Mutating a minibinder against orotate phosphoribosyltransferase

The target is orotate phosphoribosyltransferase from Gammaproteobacteria.

Target sequence: MSDAQHEFADFLISSDVVEFGDFTLKSGRNSPYFFNFGKLSSARLLNKAAWFYARFISENNLSPEVIFGPAYKGIPLGVAIALSLQRDFHTEVNYAFNRKEIKSYGDGGLMVGAALQHKRIVTVDDVITSGMTIDDSIKLIRAEGGLPAAYLVALDRQERGAEGPGSALQRAAARLNIDIYSITTIGHIVSCLRDAPDAQGKVRKIEIYLKEFGAE

Starting binder, the first baseline: MTKEERKANRLRIGAQAYYIEMLDDPNLTPSDKKTIEDFIEENRKKAGMSKEEFDEYLEEYAEEQEAAQ

The predicted pose of the binder on its target:
């Protein structure tokens, strides 16, 4: 685990974005943790999260011309990342996002912000869960003539699904024929927790969970 | 190259054919053309394909599209 991955994992833990407990997921699984990006509701926390995404984009040479943030939760994230890329990494980018519903009057389109046609698009999201948002986003980007250069999420849960082998991230990448990146993984979170006092029970529960449901 | 790698490469080629068709737009700016060309080249390299392999897959894809009509 790199220093950069460690720093982001620590941020997710300290900001309570990674919650520990007993959670029933949509899959029906009981998970010892839950990923709640809604915890990033202050300007300070959102700005810090966006900086981690911008650093990842810069260090991995994803070279976006437009940051796309799928509605609704991706909208403030995408804007914050674009601002951080310009401010902190001296990279000029534009941003765009979608409406959930087509207007019955006016332009009638779903797109807001920069034009996507012939541009490198980096889409940003908190996590890949069902895959519905990513499928819709990539279809929309392609329909607009955009070049989907990467899809970037905060965390890979590293869990297998009912549909087959591999994580939700791996399955979506193959299905959509795109590059999908995560800044960190649940394995990195566990590594960070092992160094903290009072984290032993959390680590054990997550390790047991991943032994049963882990993709690898 | 394994059978699984070859199957994955064929799926990648379908997406690249779309971007190659964009290069035929007479209204492309030189900057947009370079962006599209660089994107196609990037995807070829990530797939581990030589330029010869890439062209071979594209010819195969084009023949399959004609046959499916």
């Amino acid at each position: 685990m790199s220093d950069a991955q460690h720093e982001f994992a620590d941020f997710l833990i300290s900001s309570d974005v990674v919650e520990f407990g007993d959670f029933t997921l949509k899959s029906g699984r009981n998970s010892p943790y839950f990923f709640n990006f809604g915890k990033l509701s202050s300007a300070r926390l959102l700005n810090k999260a966006a900086w981690f995404y911008a650093r990842f984009i810069s260090e991995n040479n994803l070279s976006p011309e437009v940051i796309f943030g799928p509605a609704y939760k991706g909208i403030p994230l995408g804007v914050a990342i674009a601002l951080s890329l310009q401010r902190d990494f001296h990279t000029e980018v534009n941003y765009a996002f979608n409406r959930k519903e087509i207007k019955s009057y006016g332009d009638g389109g779903l797109m807001v912000g920069a034009a996507l046609q012939h541009k490198r698009i980096v889409t940003v999201d908190d996590v890949i869960t069902s895959g519905m948002t990513i499928d819709d986003s990539i279809k929309l980007i392609r329909a607009e003539g955009g070049l989907p250069a990467a899809y970037l999420v905060a965390l890979d849960r590293q869990e297998r699904g009912a549909e087959g082998p591999g994580s939700a991230l791996q399955r979506a990448a193959a299905r959509l024929n795109i590059d999908i990146y995560s800044i960190t993984t649940i394995g990195h979170i566990v590594s960070c927790l092992r160094d903290a006092p009072d984290a032993q029970g959390k680590v054990r529960k997550i390790e047991i969970y991943l032994k049963e449901f882990g993709a690898e | 190259m394994t059978k699984e790698e070859r199957k994955a490469n064929r799926l990648r080629i379908g997406a690249q054919a779309y971007y190659i068709e964009m290069l035929d737009d007479p209204n492309l700016t030189p900057s947009d053309k370079k962006t599209i060309e660089d994107f196609i080249e990037e995807n070829r390299k990530k797939a581990g394909m030589s330029k010869e392999e890439f062209d071979e897959y594209l010819e195969e894809y084009a023949e399959e599209q004609e046959a499916a009509q």

All structures and changes in binding described here are computed predictions, not experimental observations.

1. What do the mutations F39Y/K46M, both in the binder's second helix, do to binding? Result: They are expected to hurt badly, and the baseline stays. F39 rests against the target's L147, P148 and A149, a nonpolar stretch of loop, while K46 forms a salt bridge with the target's D179. The variant cannot be placed reliably, so its contacts are unknown. Tyrosine may bring a hydroxyl onto a greasy surface, and methionine gives up the charge pair, but their effects cannot be separated.

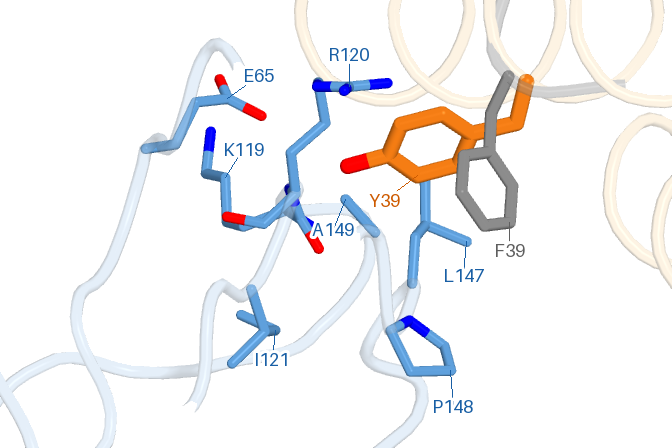
F39Y, laid onto the baseline's pose near the target's L147, P148 and A149, with the old side chain in gray, the new one in orange and target residues in blue. These views use one predicted model apiece and draw its polar contacts as dashes; some don't hold up in repeat predictions, and the text doesn't count them.

2. How does the binder fare with L11F/D32N/K46L, spread over its first two helices? Result: This variant is expected to hurt greatly and is dropped. In the baseline, L11 only grazes the target's N177, D32 lies against the target's H118 and pairs with its K119, and K46 pairs with its D179. No dependable pose emerges for the variant. Neutral asparagine and leucine cannot keep those salt bridges, a plausible cost, though the bulkier F11 could also contribute.

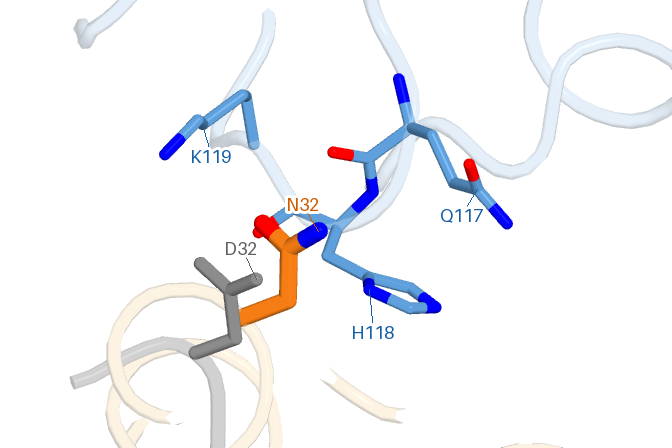
D32N, laid onto the baseline's pose beside the target's Q117, H118 and K119.

3. What about Y18E in the first helix, with D32E/N43R in the second? Result: The trio is expected to help and becomes the baseline. Where N43 had no lasting contact, R43 hydrogen-bonds to the target's N177, including its backbone, and forms a salt bridge with its D179. E18 gives up tyrosine's hydrogen bond to the backbone of target R142 and only brushes that residue. E32 stays against target H118 without the bridge to K119, and the binder's A15 settles against N177. Arginine's reach and charge make R43 the likeliest source of the gain, although it is not tested alone.

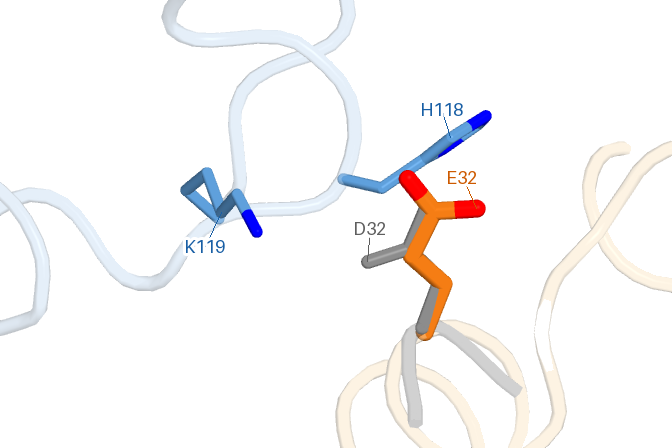
D32E beside the target's H118 and K119.

4. Does I36R, alone in the second helix, help or hurt? Result: It is expected to hurt severely, so I36 stays. Isoleucine lies against the target's H118, whereas the arginine variant has no trustworthy pose. A compact hydrophobic side chain probably suits the histidine ring better than a long, charged one.

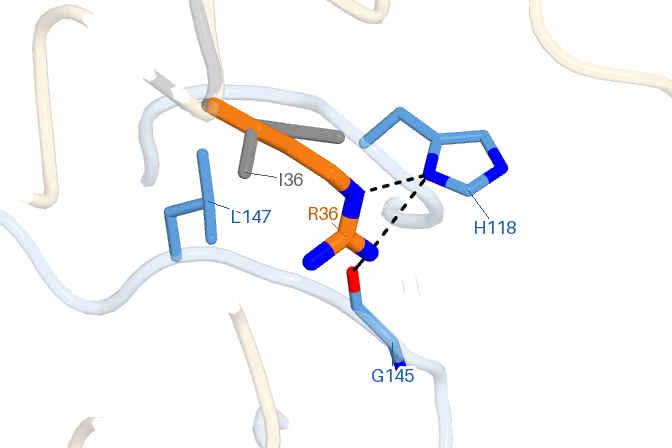
I36R with the target's H118, G145 and L147.

5. What follows from K7E/Q16M in the first helix and F54L in the third? Result: Together they are expected to help, and all three enter the baseline. Positions 7 and 54 make no lasting contact with the target before or after. M16 lightly touches the target's N177, which Q16 did not, while the binder's A15 loses its contact there. These small shifts do not explain the improvement.

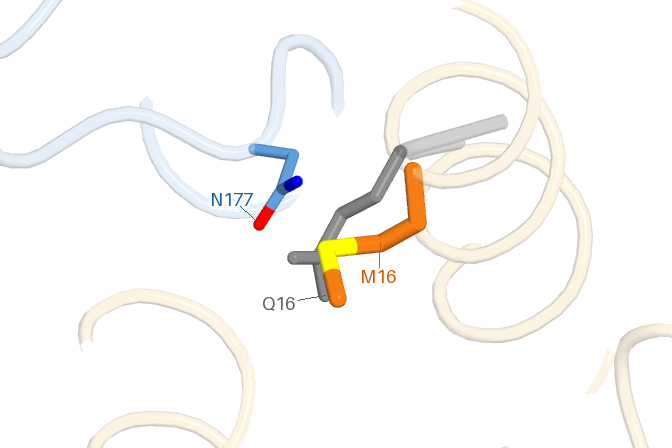
Q16M near the target's N177.

6. How do M16R/E18L/E32M, in the first two helices, compare with this baseline? Result: They are expected to hurt a great deal and are discarded. The baseline's M16 and E18 skim the target's N177 and R142, respectively, and E32 leans on its H118. The variant's placement is too uncertain to give contacts. Removing two acids and adding an arginine makes the binder more positive, which may be unwelcome opposite the target's R142 and K119.

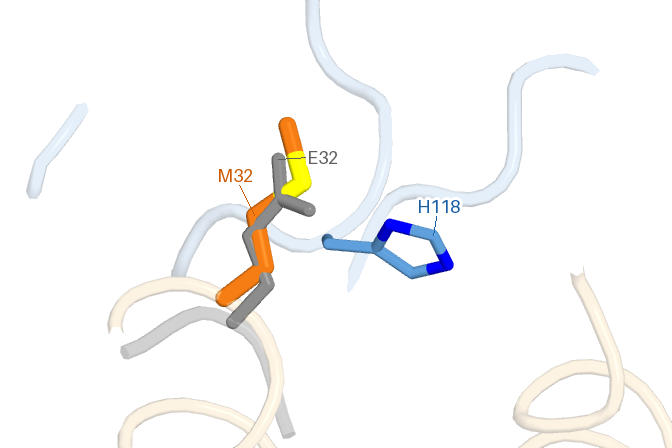
E32M beside the target's H118.

7. What happens with A8E/L28R/F39H, in the first helix, the following loop and the second helix? Result: The set is expected to hurt heavily, leaving the baseline unchanged. A8 has only a glancing contact with the target's A174, L28 rests on its H118, and F39 covers its L147, P148 and A149. No reliable pose is found for the variant. Each mutation puts a polar or charged group in place of a nonpolar one, so lost hydrophobic contact is a reasonable guess.

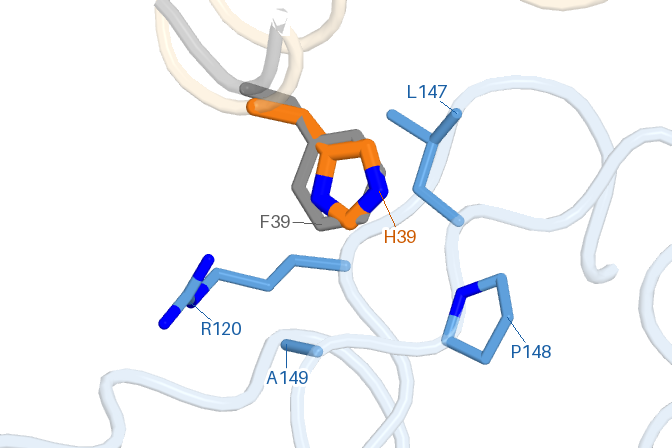
F39H with the target's R120, L147, P148 and A149.

8. What does G14P do within the first helix? Result: Proline is expected to help, and it joins the baseline. G14 had no persistent contact, and P14 merely brushes the target's R142. More changes nearby: the binder's L11 and R12 now rest on the target's A174, and the backbone of R12 regains a hydrogen bond to N177 seen in the starting design. Proline often disrupts helices, but here replacing flexible glycine may set the helix at an angle that fits the target.

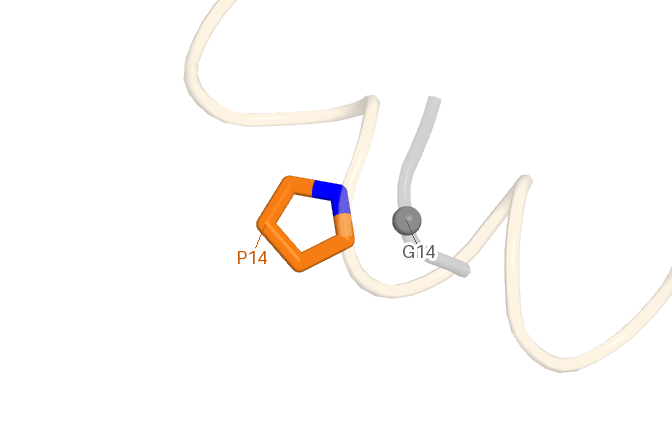
G14P, with no target residue close enough to be drawn.

9. Where do L28Y in the loop and R43E in the second helix take the design? Result: They are expected to hurt sharply, and neither is kept. L28 sits against the target's H118. R43 lies along the target's N177 and I178, hydrogen-bonding to N177 and pairing with D179. The variant cannot be positioned with confidence. Glutamate would turn attraction to D179 into repulsion, a likely penalty, though tyrosine's share is unknown.

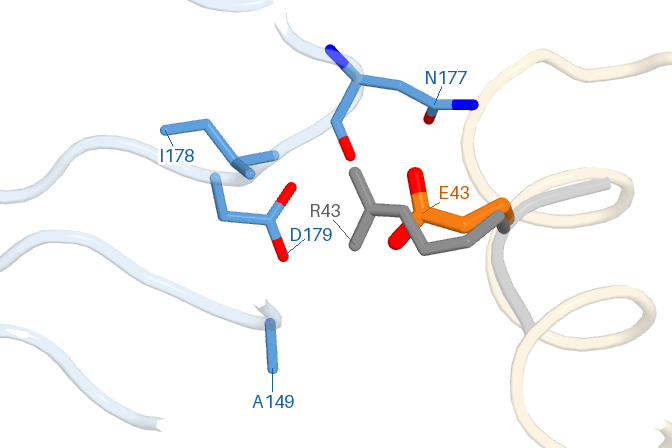
R43E, laid onto the baseline's pose near the target's N177, I178 and D179.

10. Do L11I/P14A in the first helix and I36V in the second change the picture? Result: They are expected to hurt, so the baseline holds. I11 contacts the target's R175 in place of A174, A14 loses the light touch on R142, and V36 still meets H118. The binder's R12 loses its A174 contact and its backbone bond to N177, and A15 comes away from N177. New contacts, from binder Y19 to R142 and binder M22 to H118, apparently do not compensate. The pattern largely undoes what proline brought, suggesting that the first helix shifts.

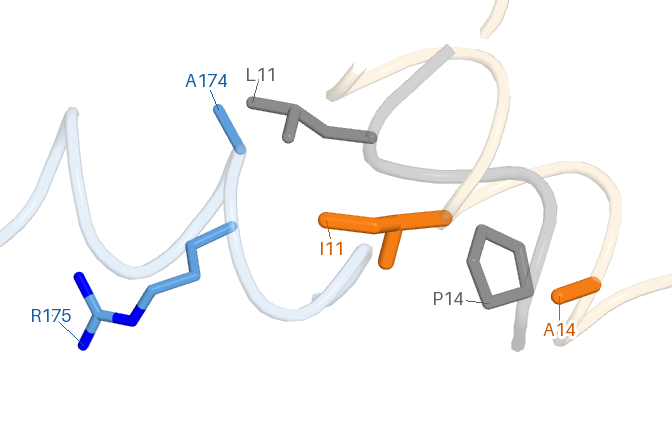
L11I/P14A near the target's A174 and R175.

11. What is the effect of Y19E, a single mutation in the first helix? Result: Glutamate is expected to hurt here, and tyrosine is retained. Y19 lies across the target's L147 and P148. E19 instead forms a salt bridge with the target's R142, while the binder's E18 loses the bridge it makes to that arginine in the current baseline. The contacts of binder R12 and A15 with N177 also suffer. The variant seems to swap one charge pair for another while sacrificing a useful aromatic contact.

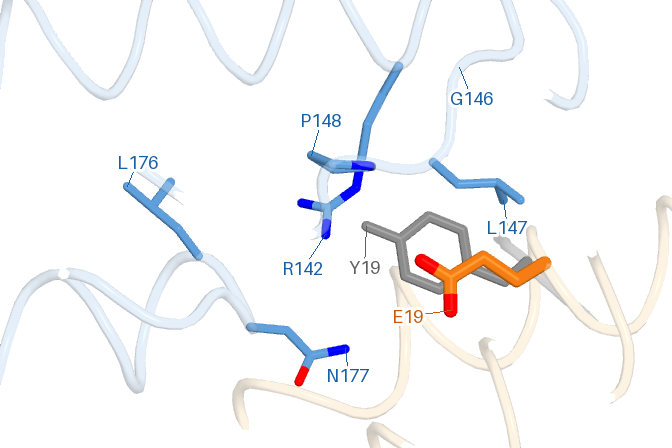
Y19E with the target's R142, L147 and P148.

12. How does the binder respond to L11Y/R12H in the first helix and R43Y in the second? Result: The combination is expected to hurt substantially and is set aside. Y11 leaves the target's A174 and only grazes R175. H12 still touches N177 but lacks the backbone bond and the A174 contact. Y43 hydrogen-bonds to the target's R142 and, through its own backbone, to N177, yet cannot replace the salt bridge with D179. The binder's E18 also loses its bridge to R142. Despite some new contacts elsewhere, the lost charge pairs and the loosening from A174 probably dominate.

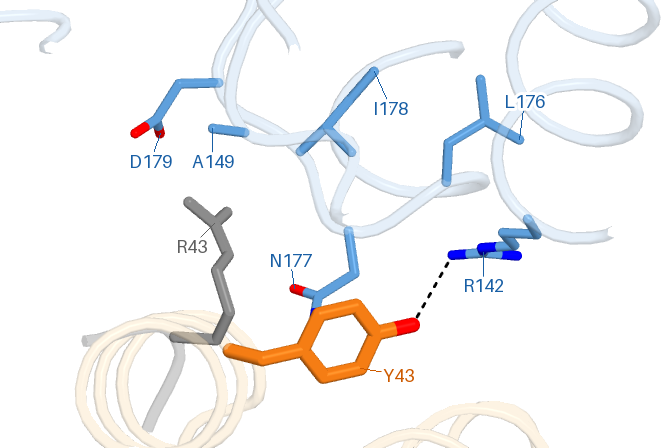
R43Y among the target's R142, N177, I178 and D179.

13. What about R12H with E42Y/K46S in the second helix? Result: This variant is expected to hurt by a wide margin, and the baseline stands. H12 stays against the target's A174 and N177, trading the backbone bond to N177 for a bond to A174's backbone. Y42 escapes glutamate's closeness to the like-charged target D179 and hydrogen-bonds to it and to the backbone of A149, but forfeits the salt bridge with R120. S46 scarcely reaches D179, and the binder's Y19 leaves L147 and bonds to R142. The new hydrogen bonds appear to be poor substitutes for the salt bridges and hydrophobic contact.

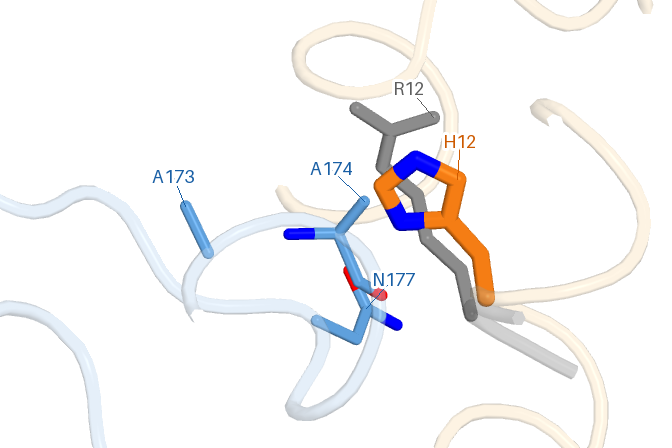
R12H beside the target's A173, A174 and N177.

14. What comes of A15L in the first helix together with I36R in the second? Result: The pair is expected to hurt considerably and is not adopted. L15 meets the target's R142 and L176, where alanine touched N177. R36 hydrogen-bonds to the target's H118 and the backbone of G145, and lies against L147. Meanwhile the binder's M16, Y19 and M22 lose contact with N177, L147 and G145, respectively, so the larger side chains may displace their neighbors. Since I36R does badly alone in variant 4, leucine cannot be singled out.

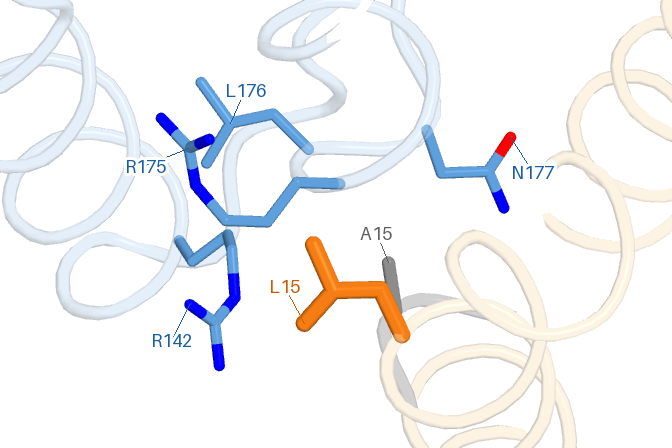
A15L with the target's R142, L176 and N177.

15. How do A8L/A15V, both in the first helix, turn out? Result: They are expected to help, and the variant becomes the baseline. L8 rests on the target's R171 and A174, where alanine hardly made contact. V15 keeps the contact with N177 and adds R142. The binder's R12 and M16 no longer lie against N177, nor M22 against G145. The added hydrophobic bulk probably fills spare room, including along the arginines' nonpolar stems, though neither mutation is tested alone.

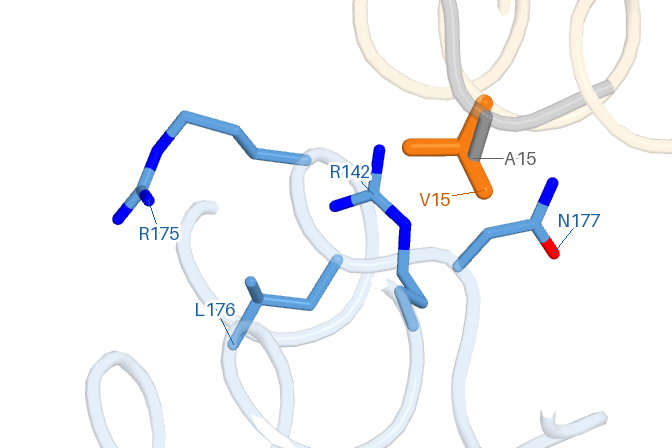
A15V with the target's R142, L176 and N177.

The best design carries K7E/A8L/G14P/A15V/Q16M/Y18E/D32E/N43R/F54L. It is predicted to bind far better than the start, with a confidently modelled interface.

Final sequence: MTKEERELNRLRIPVMAEYIEMLDDPNLTPSEKKTIEDFIEERRKKAGMSKEELDEYLEEYAEEQEAAQ

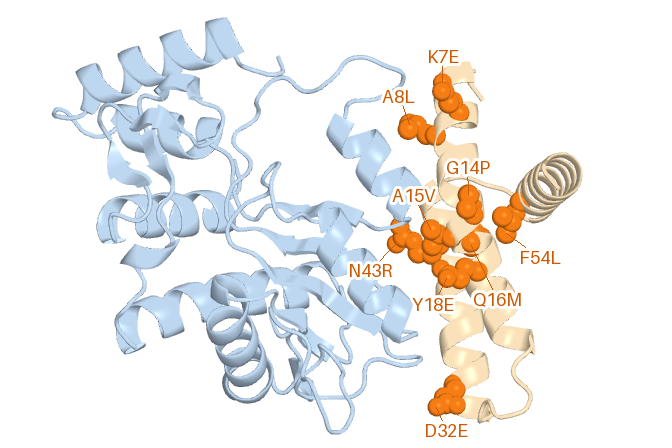
The final complex, with the target in pale blue, the binder in pale orange and side chains that differ from the start as orange spheres.

For this target, the predictions favor hydrophobic contact flanked by matched charges. On the binder's first helix, that means leucines at 8 and 11 against the target's R171 and A174, R12 with its backbone bonded to N177, proline at 14, valine at 15 against R142 and N177, and an acid at 18 for R142. The target's L147 to A149 loop suits the binder's aromatic Y19 and F39, supported by M22, while its H118 is met by L28, E32 and I36. On the second helix, the favored charges are negative at 42 for the target's R120 and positive at 43 and 46 for its D179.

The clearest things to avoid, each tested alone, are arginine at binder position 36 and glutamate at 19. With less certainty, because the mutations come in groups, the predictions also disfavor polar replacements for F39, histidine at 12, and removing or reversing the charges at 42, 43 and 46.